# Editing a minibinder against a Bacillaceae aldolase

The target is 2-dehydro-3-deoxyphosphogluconate aldolase from Bacillaceae, possibly just one domain of it.

Target sequence: MNLFDTLLEEKIIAILRNVPSSKVIPTAQALTDGGIKLLEITMNSEKALESIYQIRNIYDQDDVFIGAGTVLNKEMAEEAVEAGAQFLISPNLDTSVISYANKHNIDVWPGVMTPTEMVNAWNAGAKAVKLYPAGTLGPQYIKDIKAPLDNIPIIATGGINIENLETYFEAGADAIGVGGQLVQLKLIENNKFEDLEKLAEQFVKTITYGGLLHD

Starting minibinder, 64 residues: MSEEKRRELEELIREMRELQEALGDEEIKMMLKVAERAKASGSKGMSERVIDLLREFIAEVRSR

Computed backbone of the complex, before any changes:
């Protein structure tokens, strides 16, 4: 199954934002034990490139996919891909990042807020878009923007948690990106990796139950 | 993986199991899972990277 199909099937990306570099591997292990298959390291995190490299070399492509987030420009995209990133995510729309990713057969999911940005990303060759900040915009915004643009998959990101995630899927989100509500620094810093694993499992189970109700 | 690297990995796993028994630490438990994945894989590149990672991790744990 290719990466894009895995995104649409699994419907969740765990965002490792500012996880201490020394804790990235046990964090990745706990998340994957909980059923997470897509991991995003934000490029502004401590030693992000080293973390991407480590995960890519410890986990094979069939078990876990590693991507880079906060990829703002082509230079950052090049660095992330050289480190082993399999997909690129950004909060912004930069067509040079999309062009670079497509040339190298790397999935790219640029950040958007508006229909114009969504169409521009799609026309530049992106297969999905990150709608950020989804929590601020709300699920009704997703429903409204999806109505004329139902052919463009949306990864809803920002402010999504266990209590509200189903409402984003009901509104038409195709996947979610979850940072601190799943990848909780307090758990990681206190070595509570079993709790992190259980929380990841809870997200995955909630998505599976919600997916059955809305498929 | 080379026999030397396999033996080294097994020794590191034994050392980590002793630390886990002494400390009961969830981080050590997760790192043991990573080590067991590398042992089962047998891949040369995988085992070498895990060995370096485990050495650094064990040194850090002992410095606590």
């Amino acid at each position: 199954m290719n990466l894009f199909d895995t995104l649409l099937e699994e419907k969740i990306i765990a965002i490792l934002r500012n996880v201490p570099s020394s804790k990235v591997i046990p964090t990745a292990q706990a998340l994957t034990d909980g059923g997470i298959k897509l991991l995003e390291i934000t490029m502004n995190s401590e030693k992000a490139l080293e973390s991407i490299y480590q995960i890519r070399n410890i986990y094979d492509q069939d078990d876990v996919f590693i991507g880079a987030g906060t990829v703002l420009n082509k230079e950052m995209a090049e660095e992330a891909v050289e480190a082993g990133a399999q997909f690129l995510i950004s909060p912004n729309l930069d067509t040079s990042v999309i062009s670079y990713a497509n040339k190298h057969n790397i999935d790219v999911w640029p950040g958007v807020m508006t229909p114009t940005e969504m169409v521009n990303a799609w026309n530049a060759g992106a297969k999905a878009v990150k709608l950020y900040p989804a929590g601020t915009l709300g699920p009704q915004y997703i429903k409204d923007i999806k109505a004329p643009l139902d052919n463009i998959p949306i990864i809803a990101t920002g402010g999504i948690n266990i209590e509200n995630l189903e409402t984003y899927f009901e509104a038409g989100a195709d996947a979610i990106g979850v940072g601190g509500q799943l990848v909780q620094l307090k758990l990681i810093e206190n070595n509570k990796f079993e709790d992190l694993e259980k929380l990841a499992e809870q997200f995955v189970k909630t998505i599976t139950y919600g997916g059955l109700l809305h498929d | 993986m080379s026999e030397e690297k396999r033996r080294e990995l097994e020794e590191l796993i034994r050392e980590m199991r002793e630390l886990q028994e002494a400390l009961g630490d969830e981080e050590i438990k997760m790192m043991l899972k990573v080590a067991e994945r590398a042992k089962a894989s047998g891949s040369k590149g995988m085992s070498e990277r895990v060995i370096d990672l485990l050495r650094e991790f064990i040194a850090e744990v002992r410095s606590r």

The target's site is mostly helical, spanning stretches from Ser22 to Asp33, Tyr53 to Ile58 and Phe193 to Glu197, with loop residues Tyr59, Asp60, Asp63, Asn191 and Lys192 alongside.

All structures and binding effects here are computed, and only experiments could confirm them. Each mutant is made from and compared with the working design, the best so far. Edits are always to the binder.

## 1. Lys33Ser

Problem: Binder Lys33, in helix 2, lies against target Gln29 and forms a salt bridge with target Asp33. What does Lys33Ser do?

Solution: The mutant is a poorer predicted binder and is set aside. It cannot be placed reliably on the target, so its contacts are unknown. Serine presumably lacks the reach and charge to pair with the aspartate.

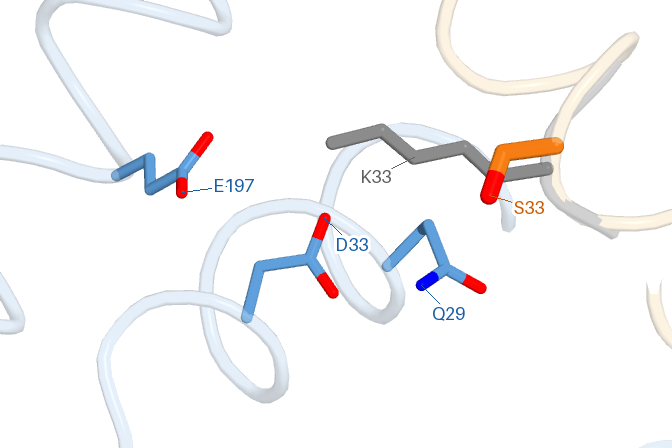
Lys33Ser overlaid on the earlier pose near target Gln29, Asp33 and Glu197, with the old side chain gray, the new one orange and target residues blue. Dashes in these pictures mark polar contacts in a single prediction; the text goes by what most predictions agree on, which may be fewer bonds.

## 2. Glu26Ile

Problem: Binder Glu26, in helix 2, touches target Lys192, Phe193 and Glu194, hydrogen-bonding to the backbone of the latter two despite Glu194's like charge. How does Glu26Ile fare?

Solution: The modelled interface deteriorates sharply, and the edit is dropped. No dependable pose emerges. Isoleucine's side chain cannot accept hydrogen bonds, which probably costs the binder an anchor.

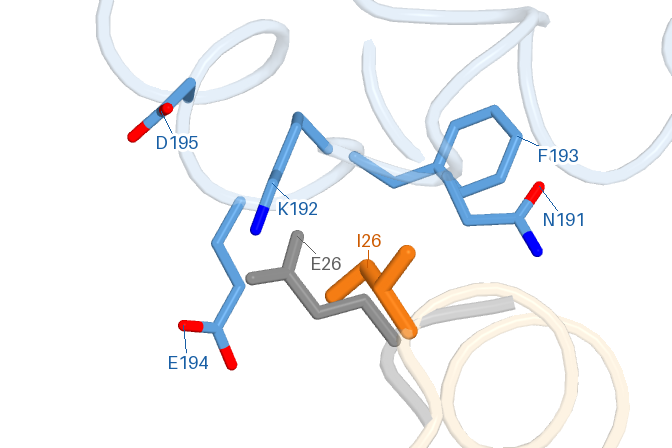
Glu26Ile overlaid on the earlier pose, beside target residues Asn191 to Asp195.

## 3. Met46Asp

Problem: Binder Met46, in a loop, rests on target Ile58. What follows from Met46Asp?

Solution: The mutant is a better predicted binder and becomes the working design. Asp46 touches target Asn57 instead. A short polar group may suit this loop, though the contacts alone hardly explain the gain.

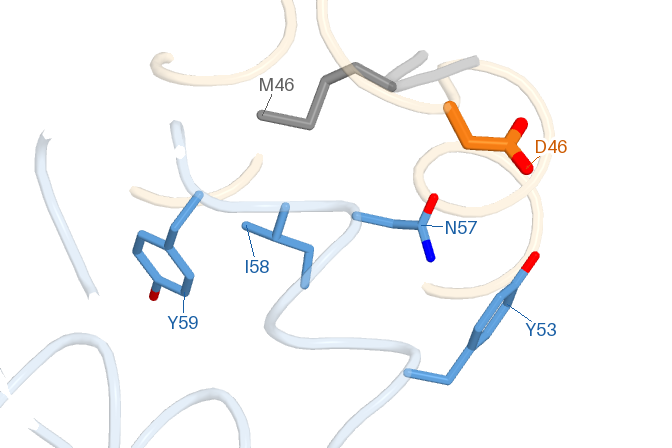
Met46Asp with target Tyr53, Asn57, Ile58 and Tyr59.

## 4. Arg49Ser

Problem: Binder Arg49, in helix 3, leans on target Tyr53 and hydrogen-bonds to it. What is the effect of Arg49Ser?

Solution: The modelled interface improves greatly, and the edit is kept. Ser49 only grazes the tyrosine, but binder Asp46 trades its contact with target Asn57 for a hydrogen bond to Tyr53, while binder Val50 settles against Asn57. Removing the bulky arginine seems to let its neighbours fit more closely.

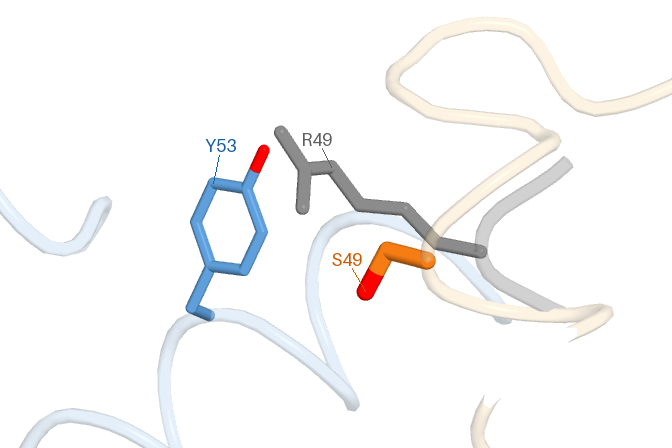
Arg49Ser beside target Tyr53.

## 5. Ser2Thr

Problem: Binder Ser2, in the N-terminal loop, has no lasting contact with the target. Does Ser2Thr matter?

Solution: The modelled interface is essentially unchanged, and the working design stands. Thr2 makes no lasting contact either, which likely explains the result.

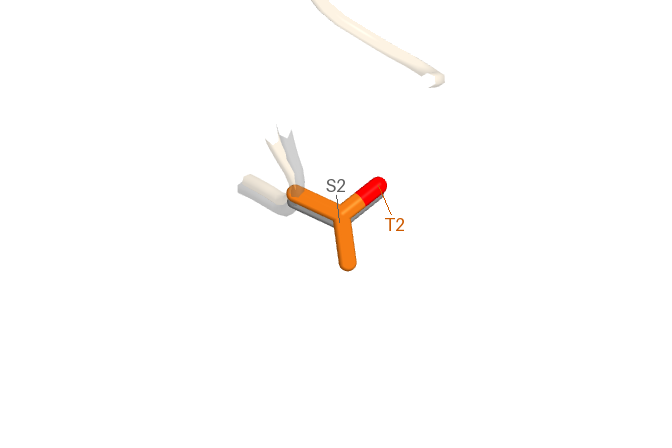
Ser2Thr, with no target residue near enough to draw.

## 6. Ala38Val and Ser47Pro

Problem: Neither binder Ala38, in helix 2, nor Ser47, in helix 3, consistently touches the target. What do Ala38Val and Ser47Pro do together?

Solution: This mutant is a better predicted binder, and both edits carry forward. Val38 reaches target Ile58, Pro47 makes no steady contact, and binder Arg37 regains a salt bridge to target Asp63 seen in the starting design. Valine may add hydrophobic packing and proline may steady the helix's start, but neither can be credited alone.

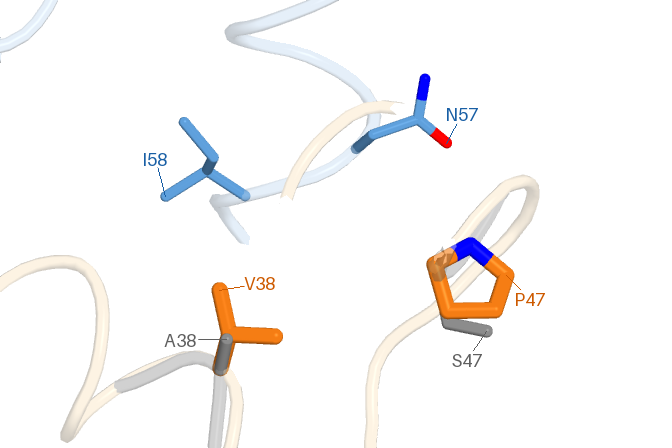
Ala38Val and Ser47Pro with target Asn57 and Ile58.

## 7. Arg37Glu

Problem: Binder Arg37, in helix 2, lies along target Ile58 and Tyr59 and pairs with target Asp63. What happens with Arg37Glu?

Solution: The result is a far poorer predicted binder, which is discarded. Glu37 keeps only the Tyr59 contact. Besides losing packing and the salt bridge, it probably suffers repulsion from Asp63.

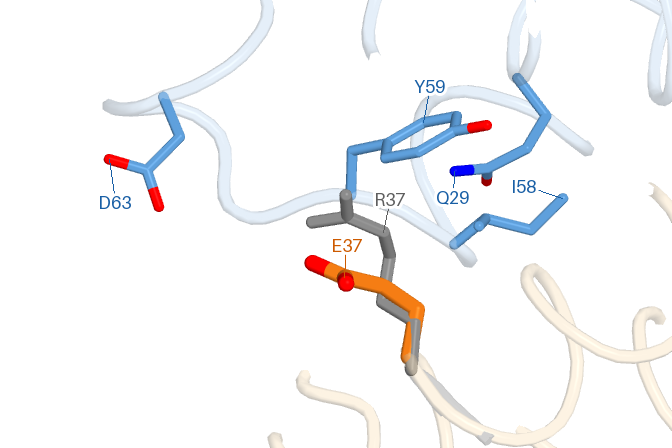
Arg37Glu with target Gln29, Ile58, Tyr59 and Asp63.

## 8. Lys44Val

Problem: Binder Lys44, in a loop, just brushes target Asp60. How does Lys44Val compare?

Solution: The modelled interface holds level, so the edit is not adopted. Val44 touches target Asn57, apparently exchanging one marginal contact for another.

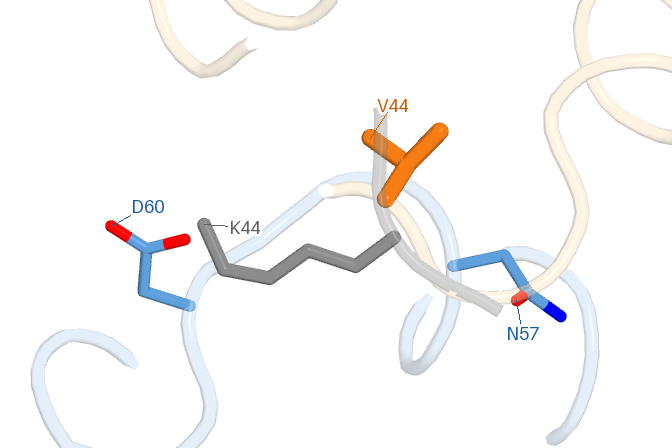
Lys44Val near target Asn57 and Asp60.

## 9. Glu27Lys

Problem: Binder Glu27, in helix 2, touches target Lys23, Pro26, Asn191 and Phe193, with a salt bridge to Lys23 and a hydrogen bond to Asn191. What does Glu27Lys bring?

Solution: The modelled interface deteriorates, and the working design stays. Lys27 loses the hydrogen bond and all contact with Lys23. Binder Glu26 also stops packing against target Phe193, and binder Arg64 no longer sits near Lys23. That target lysine likely favors an acidic partner.

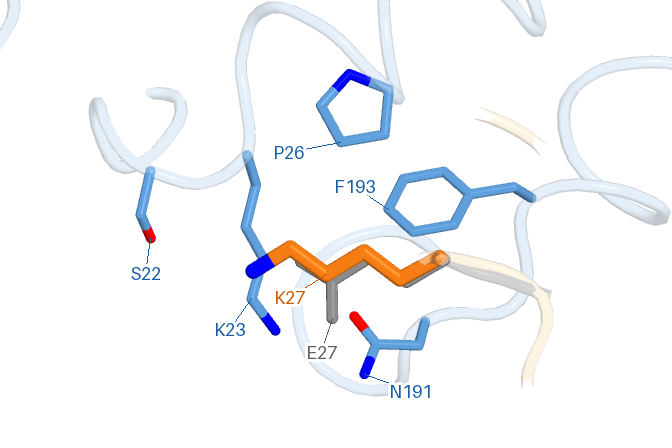
Glu27Lys among target Ser22, Lys23, Pro26, Asn191 and Phe193.

## 10. Lys33Tyr and Val50Gln

Problem: Binder Lys33 touches target Gln29 and pairs with target Asp33, while binder Val50, in helix 3, rests on target Asn57 and Ile58. How do Lys33Tyr and Val50Gln fare?

Solution: The mutant is a much poorer predicted binder and is rejected. Its position on the target is uncertain. Tyrosine, like serine earlier, cannot form the salt bridge, and polar glutamine may sit badly against Ile58, but their shares cannot be separated.

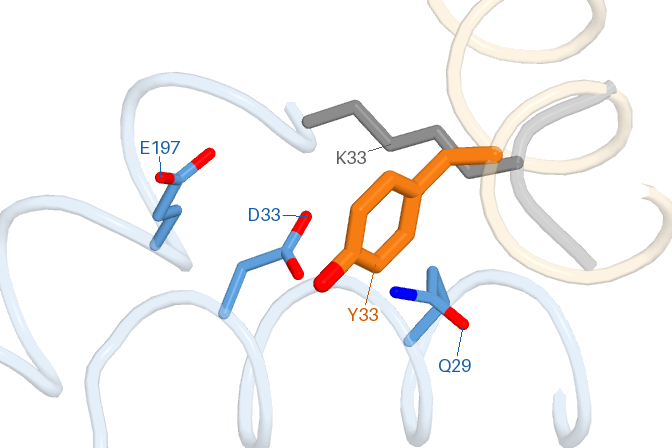
Lys33Tyr overlaid on the earlier pose, near target Gln29, Asp33 and Glu197.

## 11. Lys29Leu and Ser41Arg

Problem: In helix 2, binder Lys29 forms a salt bridge with target Glu194, and binder Ser41 skims target Asp60. What comes of Lys29Leu with Ser41Arg?

Solution: Predicted binding is about the same, and neither edit is kept. Leu29 scarcely reaches Glu194. Arg41 pairs with Asp60, touches target Ile58 and hydrogen-bonds to the backbone of target Asn57. The edits might offset each other, or both might matter little.

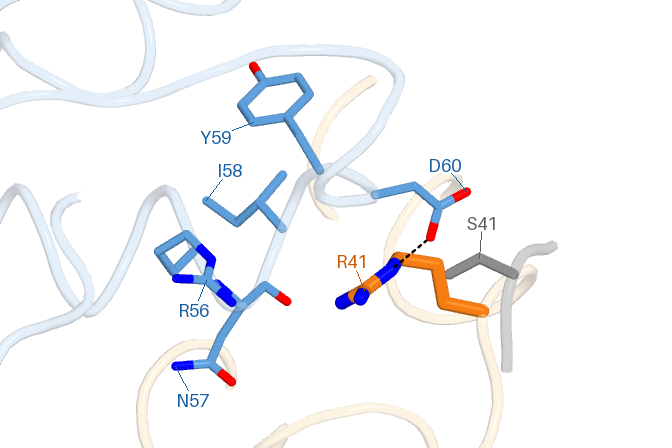
Ser41Arg with target residues Arg56 to Asp60.

## 12. Val50Ile

Problem: Binder Val50 sits against target Asn57 and Ile58. What does the extra carbon of Val50Ile do?

Solution: The mutant is a comparable predicted binder, so valine remains. Ile50 touches the same two residues, suggesting that either branched hydrophobic side chain fits.

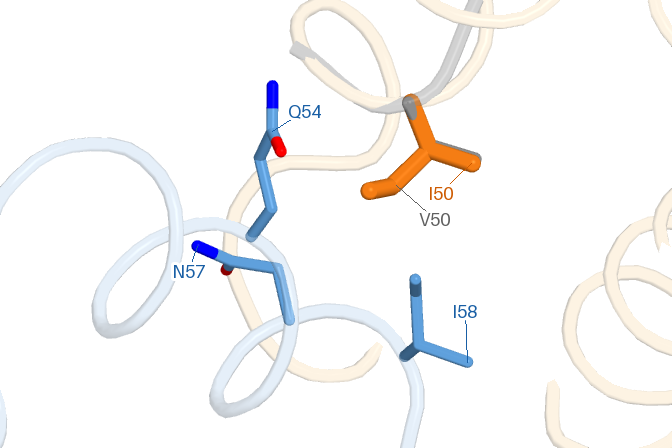
Val50Ile with target Gln54, Asn57 and Ile58.

## 13. Ser41Arg

Problem: Binder Ser41 lightly touches target Asp60. What does Ser41Arg do alone?

Solution: The modelled interface is no better or worse, and serine stays. Arg41 again engages target Asn57, Ile58 and Asp60, perhaps gaining too little to repay immobilizing a flexible side chain. This suggests that Lys29Leu cost little in mutant 11.

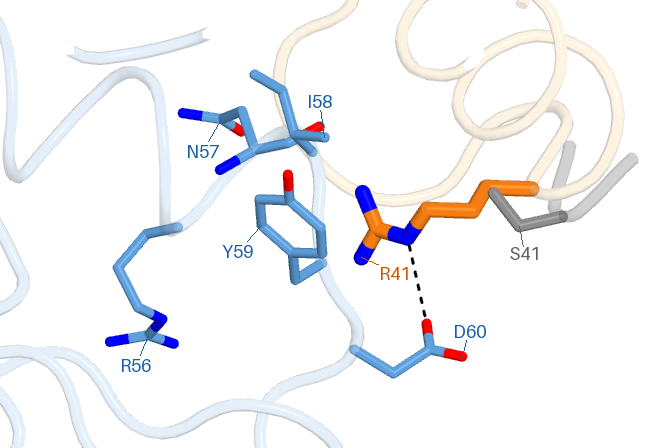
Ser41Arg on its own, beside target residues Arg56 to Asp60.

## 14. Lys44Tyr and Arg64Met

Problem: Binder Lys44 grazes target Asp60, and the binder's C-terminal Arg64 lies near the like-charged target Lys23. What is the effect of Lys44Tyr with Arg64Met?

Solution: Predicted binding holds steady, leaving the working design in place. Tyr44 lies against target Ile58, Tyr59 and Asp60 and forms a backbone-to-backbone hydrogen bond with target Asn57. Met64 has no lasting contact. Binder Arg37 loses its salt bridge to target Asp63, which may offset any gains.

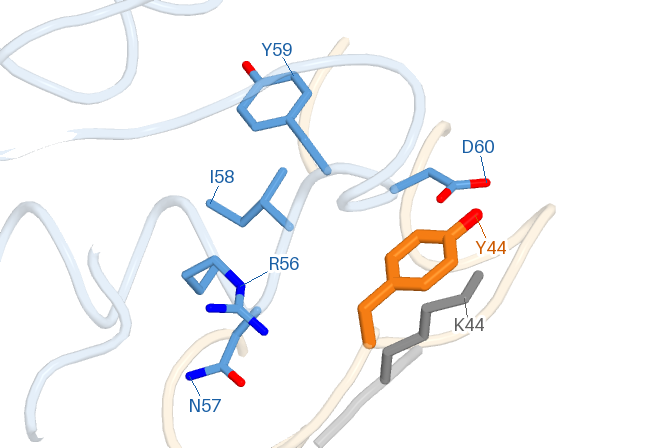
Lys44Tyr with target residues Arg56 to Asp60.

## 15. Lys29Arg and Met30Phe

Problem: Binder Lys29 pairs with target Glu194, while binder Met30, also in helix 2, nestles among target Pro26, Gln29, Ala30 and Phe193. How do Lys29Arg and Met30Phe compare?

Solution: The mutant is a similar predicted binder and is not adopted. Arg29 keeps the salt bridge, Phe30 keeps methionine's contacts, and both pack against Glu194. However, binder Glu26 loses its packing with target Phe193, and binder Glu27 with target Pro26. The extra bulk may simply redistribute contacts.

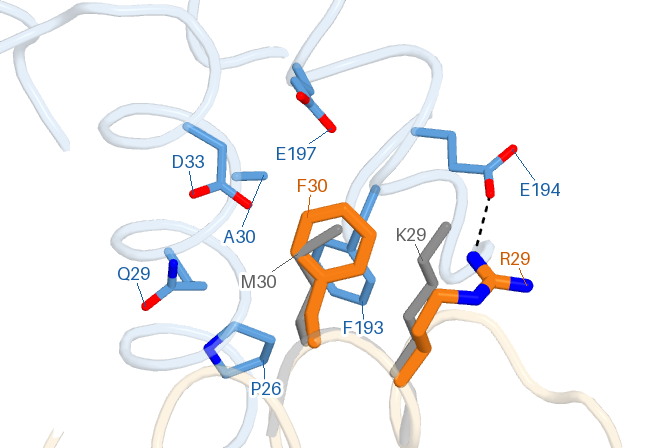
Met30Phe and Lys29Arg with target Pro26, Gln29, Ala30, Asp33, Phe193, Glu194 and Glu197.

## The final design

Mutant 6 is the best overall, carrying Ala38Val, Met46Asp, Ser47Pro and Arg49Ser. It is a far better predicted binder than the starting design, and its interface is modelled with confidence.

Final sequence: MSEEKRRELEELIREMRELQEALGDEEIKMMLKVAERVKASGSKGDPESVIDLLREFIAEVRSR

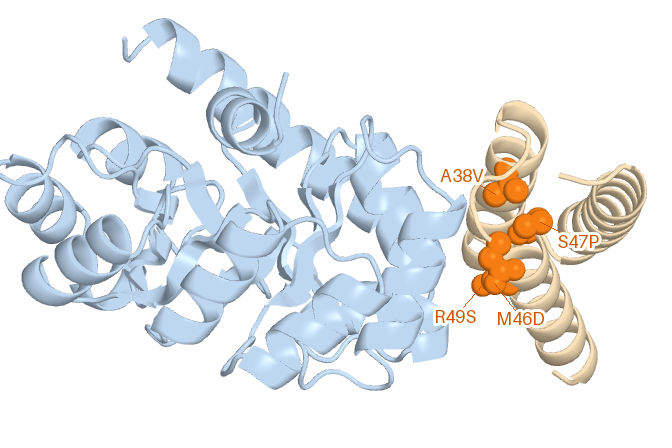
The final complex, with the target pale blue, the binder pale orange and side chains that differ from the start as orange spheres.

## What this target wants

The predictions favor a binder whose helix 2 supplies matched polar partners: Glu26 for the backbone of target Phe193 and Glu194, Glu27 for target Lys23 and Asn191, Lys33 for target Asp33, and Arg37 near target Asp63.

Between these, binder Met30, Met31, Val34, Val38, Val50 and Leu53 cover the largely hydrophobic surface formed by target Ile25, Pro26, Ala30, Ile58 and Phe193, though most were not tested individually. Near target Tyr53, the models prefer aspartate at binder position 46 and a small residue such as serine at 49.

Binder positions 2, 29, 41, 44 and 64 appear tolerant, and extra contacts there bring no predicted gain. The predictions argue against reversing the charge at binder position 27 or 37, removing it at 33, putting a hydrophobic residue at 26, or crowding target Tyr53 with arginine at 49.